Scientist: What surface does this nanobody cover on its target, an AraC-like DNA-binding protein from Chitinophaga?

The target sequence is: MAGSSSIRVSKRDMEAGKKVIAYIDSNYDQAITQESLSYSFNISVKNLQAAFQKLVKVSIHKYIEQKRLQAAMAMLEDDEYSIKEIFSKVGYSSQSHFGEFFKKHTGITPAQYRVRKTA

The starting nanobody is: QVQLVESGGGLVQPGGSLRLSCVASGFTLKYFNINWFRQAPGKEREFVAGVTTFGGPTYYADSVKGRFTVSRDDAKNTVYLQMNSLKPEDTGVYYCKRVLGIGSLDLWGQGTQVTVSS

Co-folded model of the target and the binder:
């Protein structure tokens, strides 16, 4: 039997996936849809999802969430960023949704995370 | 206060092994991806290996595949680079980097010297 996957990912699609990863790494703060990525990088949504799963082992949505969380934590470590501006800088349109997201993934609020640095 | 500190470098003969450590302080390592880079005299820093968070994949430069292994111990806030079958070409200063993709927020360690010489 050939490979175990129901979807084969071509070398071209793997290269497109790598370009999408690079794009997300620099633009996670923007509104990104799988449809816009599919159009911009000339790859079907289905094939993009498959390439992404092989390259980073998480969904596109989860990858963006991880990048946003990482950026938020780094900004919270830096006194120059106010907590109320961080949610928009990492691509959230709502401070309350950002707060829930942050607490869900870290167990503490953004404010609590920042306080850990000053003691 | 937020920093990465490498250790474990040294002088080793070709074919030898070293284990580098990268200890994070001031932040919780488990949320972040860490890459190892190296820089030989007169050359630019080059990617060596990377370890992603949450049980994600590891990545290696072609020149070190099969010889180097990157791993993380999030409980100890530490990333390791196990370097086997060392070659003179592996000589350089080894740096770990907390990778965010936003250059101003990236964090570099100070580096540890690895010298492979007979």
């Amino acid at each position: 039997m050939a490979g175990s996957s129901s979807i084969r990912v071509s070398k071209r699609d793997m290269e497109a996936g790598k370009k999408v990863i690079a794009y997300i790494d620099s633009n996670y703060d923007q509104a990104i849809t799988q449809e816009s990525l599919s159009y911009s990088f000339n790859i079907s949504v289905k094939n993009l999802q498959a390439a992404f799963q092989k390259l980073v082992k998480v969904s596109i949505h989860k990858y963006i969430e991880q990048k946003r969380l990482q950026a938020a934590m780094a900004m919270l470590e830096d006194d120059e960023y106010s907590i109320k501006e961080i949610f928009s800088k990492v691509g959230y349109s709502s401070q309350s949704h950002f707060g829930e997201f942050f607490k869900k993934h870290t167990g503490i609020t953004p404010a609590q995370y920042r306080v850990r640095k000053t003691a | 206060q937020v920093q990465l500190v490498e250790s474990g470098g040294g002088l080793v003969q070709p074919g030898g092994s070293l284990r580098l450590s990268c200890v994070a302080s001031g932040f919780t390592l488990k949320y972040f991806n860490i890459n190892w880079f190296r820089q030989a005299p007169g050359k630019e820093r080059e990617f060596v290996a990377g370890v992603t968070t949450f049980g994600g994949p590891t990545y290696y430069a072609d020149s070190v595949k099969g010889r180097f292994t990157v791993s993380r111990d999030d409980a100890k806030n530490t990333v390791y680079l196990q370097m086997n079958s060392l070659k003179p070409e592996d000589t350089g200063v080894y740096y770990c980097k907390r990778v965010l993709g936003i250059g101003s927020l990236d964090l570099w360690g100070q580096g540890t010297q690895v010298t492979v010489s007979s």

Colleague: It covers a mostly helical face that mixes hydrophobic, polar and charged side chains. All structures and binding effects here are computed, and only experiments could confirm them. Numbering is sequential along each chain, not by an antibody scheme.

Scientist: In CDR2, Thr53 grazes target Gln70 and Phe54 grazes target Gln66. What does Thr53Lys + Phe54Leu do?

Colleague: Predicted binding is greatly reduced. No reliable bound arrangement emerges, so contacts cannot tell us which mutation is responsible.

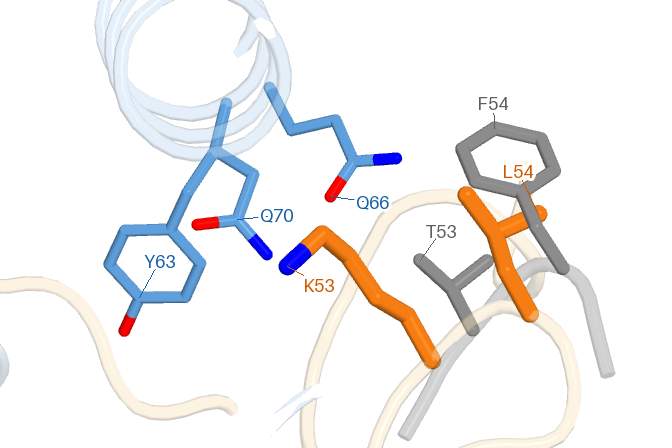
Thr53Lys + Phe54Leu near target Gln66 and Gln70, with old side chains gray, new ones orange and target residues blue. In every panel, a dashed line is a polar contact in that particular model; the text follows the consensus of the predictions, so the two can differ.

Scientist: Pro57 in CDR2 rests on target Val56 and Lys57, and Leu105 in CDR3 on target Ala74. What about Pro57Phe + Leu105Asn?

Colleague: That is expected to hurt badly, and the nanobody's placement becomes uncertain. Polar asparagine may suit the alanine poorly, though the bulky phenylalanine could also interfere.

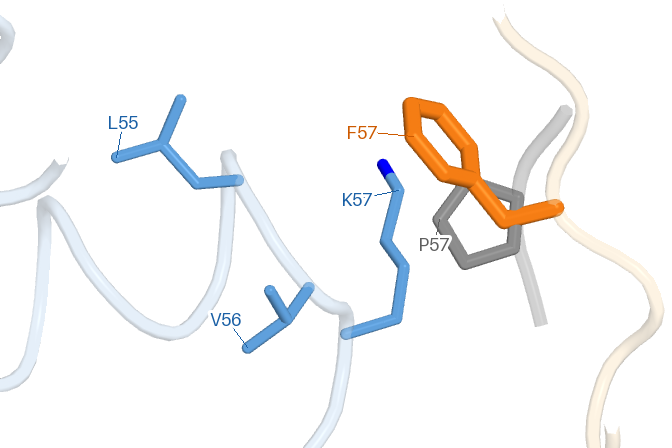
Pro57Phe, overlaid on the earlier pose, beside target Leu55, Val56 and Lys57.

Scientist: In CDR1, Thr28 skims target Tyr113, while Phe32 lies against target Gln70 and Met73. And Thr28Ile + Phe32Glu?

Colleague: By the model, it is far less likely to bind, with no dependable structure. Putting a charge against methionine is one plausible cost.

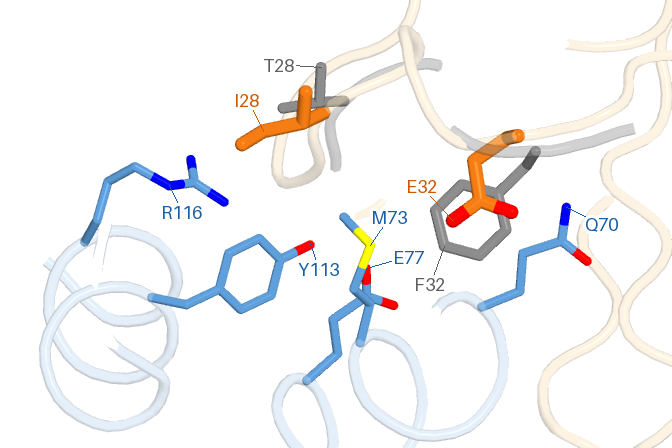
Thr28Ile + Phe32Glu with target Gln70, Met73 and Tyr113.

Scientist: Tyr31Asn + Phe32Ile + Arg98Trp also changes that phenylalanine. Binder Tyr31 covers target Met73 and Thr106 and hydrogen-bonds through its backbone to Gln70, while binder Arg98 forms a salt bridge with target Glu77. What happens?

Colleague: The combination is computed to be very unfavorable, and no clear pose results. Removing two aromatic contacts and a charge pair probably costs too much.

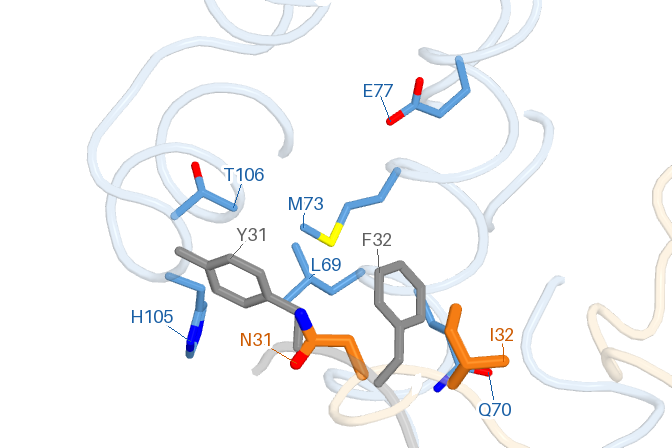
Tyr31Asn + Phe32Ile with target Gln70, Met73 and Thr106.

Scientist: Phe32Ile + Thr53Val + Arg98Pro alters residues facing target Met73, Gln70 and Glu77. How does it fare?

Colleague: Predicted binding is sharply reduced, without a trustworthy complex, so the starting design remains the baseline. Proline cannot form the salt bridge and might distort CDR3.

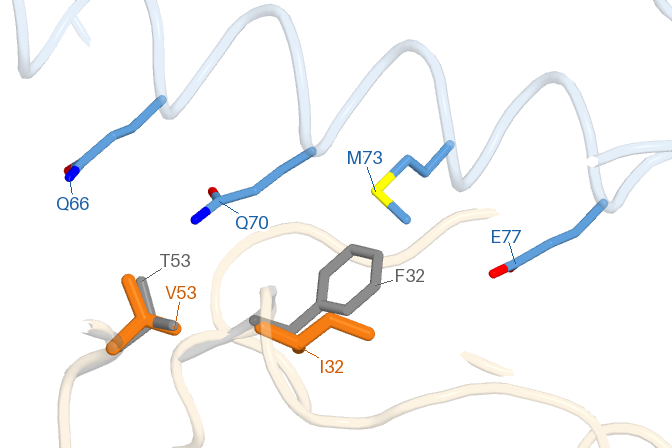
Phe32Ile + Thr53Val, overlaid on the earlier pose, near target Gln70 and Met73.

Scientist: Ile102 in CDR3 leans on target Tyr28, and binder Thr53 just reaches Gln70. What about Thr53Ser + Ile102Thr?

Colleague: Predicted binding is improved, and this becomes the baseline. Ser53 hydrogen-bonds to target Gln70, while Thr102 only brushes Tyr28. Unbranched serine may aim its hydroxyl more freely, but either mutation could supply the gain.

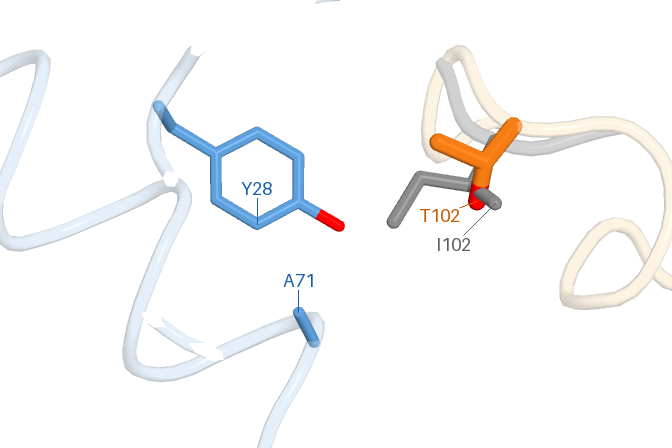
Ile102Thr beside target Tyr28 and Ala71.

Scientist: Binder Gly26 grazes target Lys117, Gly56 has no lasting contact, and Leu105 now sits on target Met75 and Tyr81. And Gly26Ile + Gly56Arg + Leu105Gly?

Colleague: These are expected to hurt severely, leaving no reliable pose. Losing leucine's hydrophobic surface could matter, as could replacing two flexible glycines.

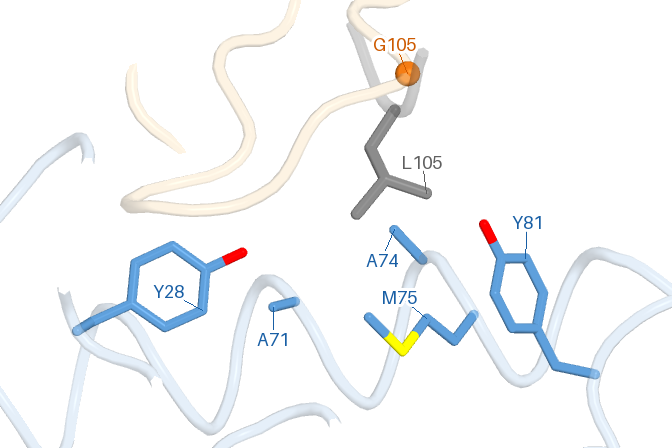
Leu105Gly, overlaid on the earlier pose, near target Ala74, Met75 and Tyr81.

Scientist: Arg98Asn + Thr102Val changes the partner of target Glu77 and the light contact with target Tyr28. What follows?

Colleague: The model makes this variant much less likely to bind and cannot place it securely. I suspect the lost salt bridge, since asparagine is short and neutral, though the valine may contribute.

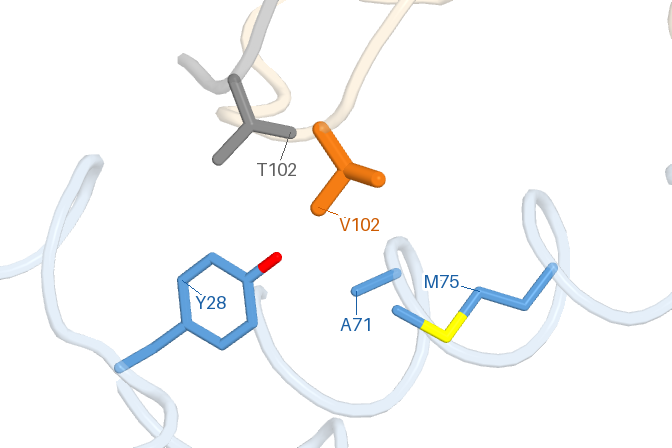
Thr102Val with target Tyr28, Ala71 and Met75.

Scientist: Leu100 in CDR3 lies against target Gln70. What does Leu100Val do alone?

Colleague: It is computed to be favorable and joins the baseline. Val100 settles onto target Ala71 and Ala74. These small residues sit a helical turn apart, and a compact, branched side chain probably fits their surface better.

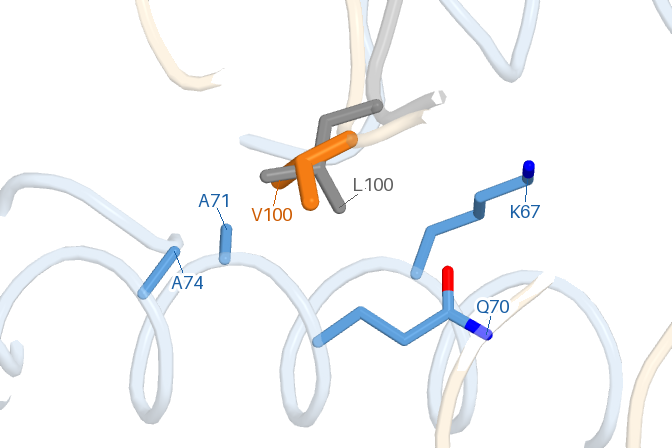
Leu100Val beside target Gln70, Ala71 and Ala74.

Scientist: And Tyr31Gly, where the ring covers target Met73 and Thr106?

Colleague: Predicted binding is reduced. The backbone hydrogen bond to target Gln70 survives, but the ring's packing goes. Elsewhere, binder Phe27, Phe32 and Thr102 gain contacts with target Glu77, Ala74 and Tyr28 respectively, while Val100 loses Ala74. Those shifts apparently cannot replace the ring.

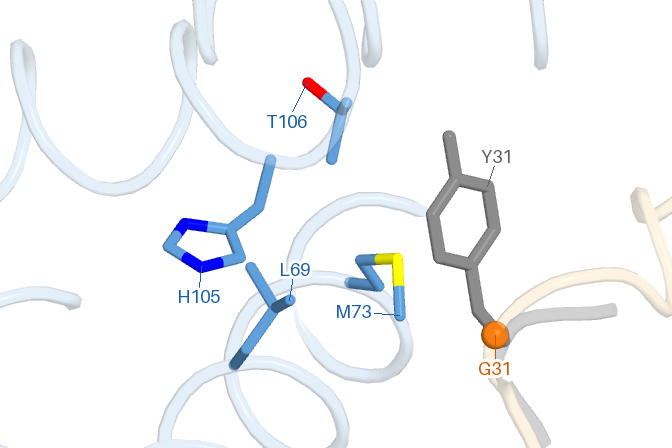
Tyr31Gly with target Leu69, Met73, His105 and Thr106.

Scientist: What about Tyr31Phe, at the same patch?

Colleague: Predicted binding is essentially unchanged, and the baseline keeps tyrosine. Phenylalanine retains both the packing and the backbone bond, suggesting that the ring matters more than its hydroxyl here.

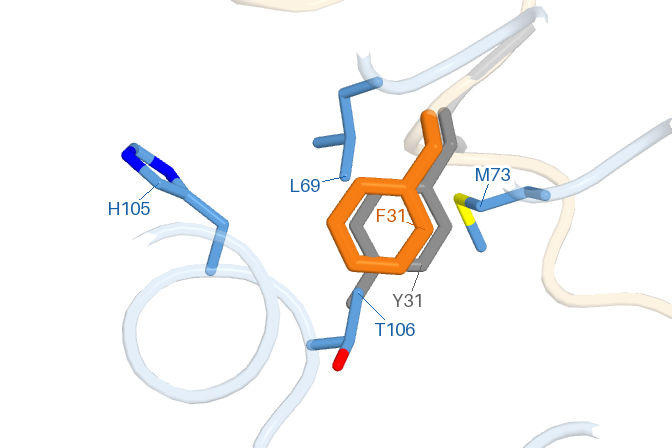
Tyr31Phe with target Leu69, Met73, His105 and Thr106.

Scientist: Asn33 in CDR1 hardly reaches target Lys67 and Gln70. Binder Phe54 now rests on target Gln66, and Pro57 on target Val56 and Lys57. How does Asn33Asp + Phe54Asn + Pro57Val fare?

Colleague: It is expected to help, and all three mutations enter the baseline. Asp33 forms a salt bridge with target Lys67, Asn54 skims target Val56 and Val58, and Val57 keeps proline's contacts. The new charge pair is a plausible reason, although this variant does not isolate it.

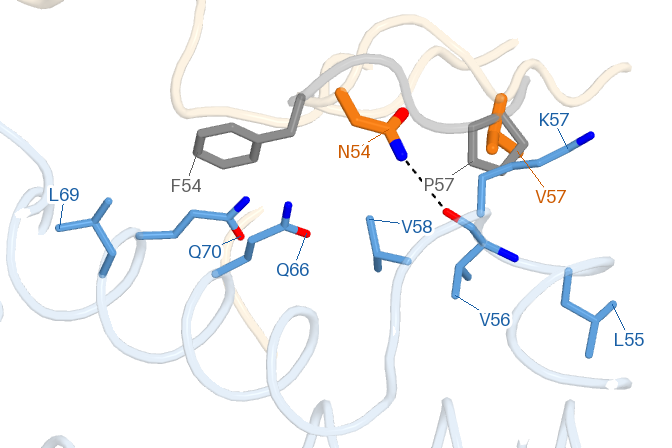
Phe54Asn + Pro57Val near target Val56, Lys57, Val58 and Gln66.

Scientist: Binder Phe27 brushes target Glu77, Tyr113 and Lys117, Gly56 has no steady partner, and Leu105 spans target Ala71, Ala74, Met75 and Tyr81. What about Phe27Val + Gly56Phe + Leu105Tyr?

Colleague: By the model, it is about as likely to bind, so the baseline stays. Val27 meets target Glu77 while binder Val2 loses that contact, and Phe56 finds no partner. Tyr105 lies on target Ala74, Met75 and Asp78. The gains and losses may simply cancel.

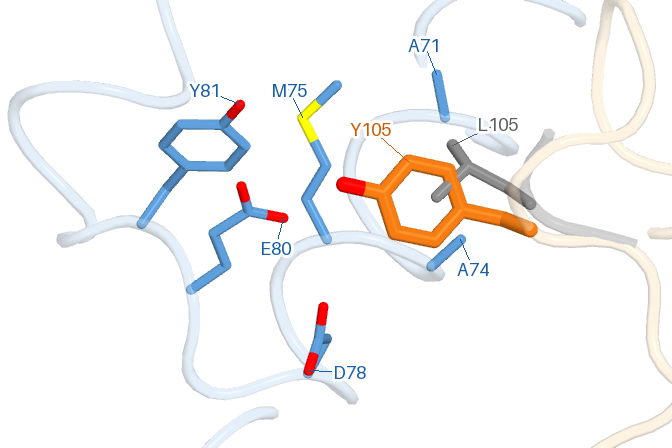
Leu105Tyr with target Ala74, Met75, Asp78 and Tyr81.

Scientist: Binder Asp33 pairs with target Lys67, Val57 covers target Val56 and Lys57, and Thr102 now meets target Ser26. And Asp33Asn + Val57Asp + Thr102Ile?

Colleague: That is computed to be strongly unfavorable. Asn33 holds no steady contact, although Asp57 forms a salt bridge with target Lys57 and Ile102 returns to target Tyr28. The new bridge seemingly cannot offset losing the old one along with valine's packing.

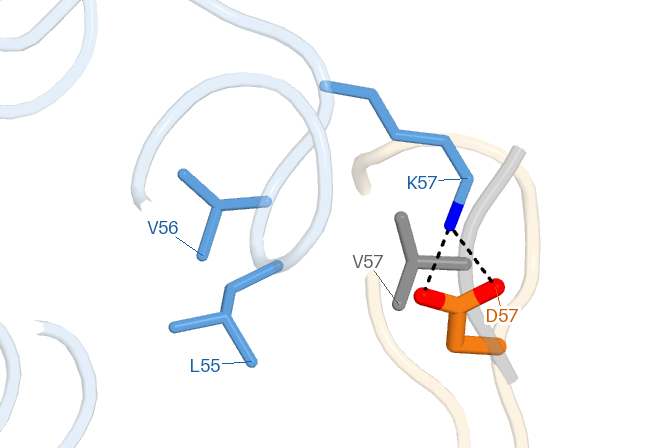
Val57Asp beside target Leu55, Val56 and Lys57.

Scientist: Binder Tyr31 now also touches target Leu69 and hydrogen-bonds to the backbone of target His105. Binder Ile34 and Gly103 make no stable target contacts. What does Tyr31Phe + Ile34Met + Gly103Pro do?

Colleague: Predicted binding is greatly reduced, with no convincing pose. Phenylalanine was tolerated earlier, so methionine or proline may disturb the loops. However, the tyrosine hydroxyl could matter more in this baseline.

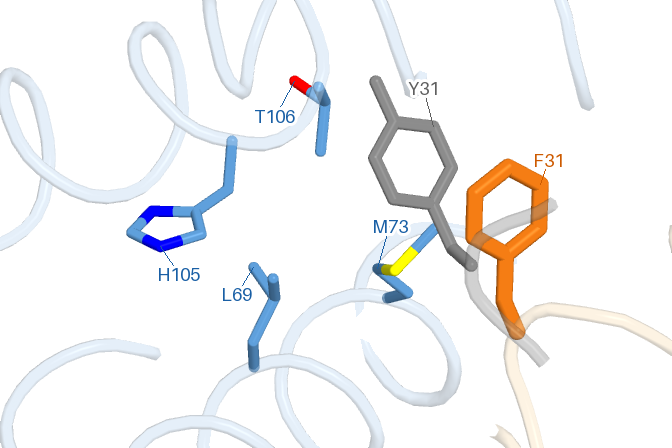
Tyr31Phe near target Leu69, Met73, His105 and Thr106.

Scientist: What about Asp33Leu alone, at the residue paired with target Lys67?

Colleague: It is expected to hurt greatly. Leucine only grazes target Lys67 and Gln70. It has roughly aspartate's shape without the charge, so this single mutation points to the salt bridge as important.

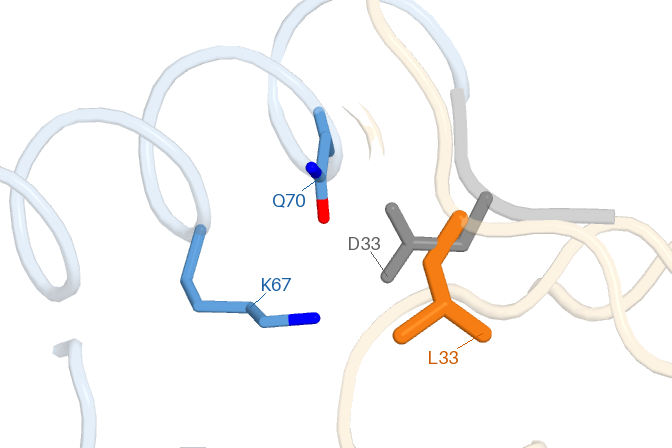
Asp33Leu with target Lys67 and Gln70.

Scientist: Asp33Asn + Gly56Tyr + Leu105Ser changes that aspartate, the unengaged glycine, and the leucine over target Ala71, Ala74, Met75 and Tyr81. What is predicted?

Colleague: The variant is far less likely to bind, by the model. Tyr56 reaches target Lys57, but Asn33 merely brushes target Gln70 and Ser105 has no lasting contact. Binder Gly26 also loses a backbone hydrogen bond to target Lys117. Giving up both the charge pair and the hydrophobic cover probably outweighs the added ring.

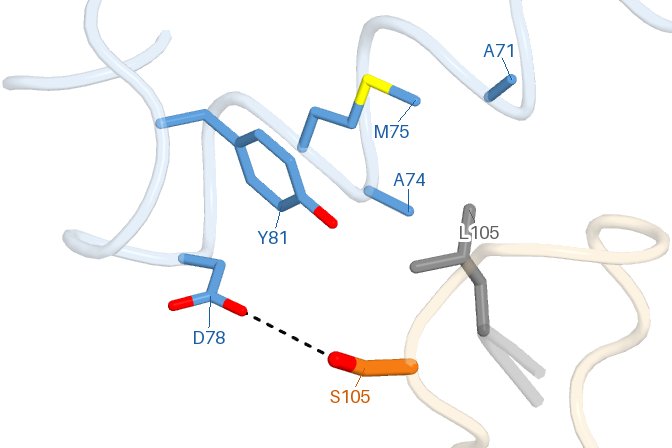
Leu105Ser near target Ala71, Ala74, Met75 and Tyr81.

Scientist: Which design comes out best overall?

Colleague: The one carrying Asn33Asp + Thr53Ser + Phe54Asn + Pro57Val + Leu100Val + Ile102Thr. Its predicted binding is greatly improved over the start, and its interface is modelled with confidence.

Its sequence is: QVQLVESGGGLVQPGGSLRLSCVASGFTLKYFDINWFRQAPGKEREFVAGVTSNGGVTYYADSVKGRFTVSRDDAKNTVYLQMNSLKPEDTGVYYCKRVVGTGSLDLWGQGTQVTVSS

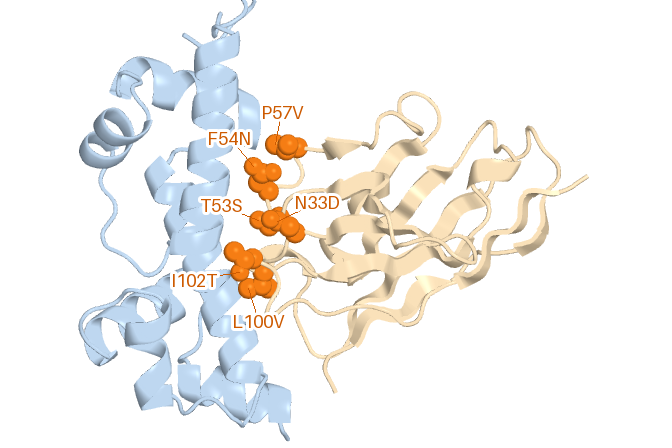
The whole final complex, with the target pale blue, the binder pale orange and side chains that differ from the start as orange spheres.

Scientist: So what does this target want from a binder?

Colleague: The predictions favor complementary charges on either side of a hydrophobic stretch of helix: binder Asp33 against target Lys67, and binder Arg98 against target Glu77. The aspartate has the firmer support, because the arginine only changes alongside other residues.

For packing, they favor an aromatic ring at binder position 31 over target Met73 and Thr106, and compact valine at 100 on target Ala71 and Ala74. Combined mutations also suggest keeping Phe32 against target Gln70 and Met73, and a large, mostly nonpolar side chain at 105 over target Ala74 and Met75. In CDR2, Val57 covers target Val56 and Lys57, while Tyr59, never varied, hydrogen-bonds to the backbone of target Leu55.

They disfavor neutralizing either charge, stripping the CDR1 rings, or making binder position 105 small or polar. New contacts elsewhere do not make up for such losses in these modelled variants.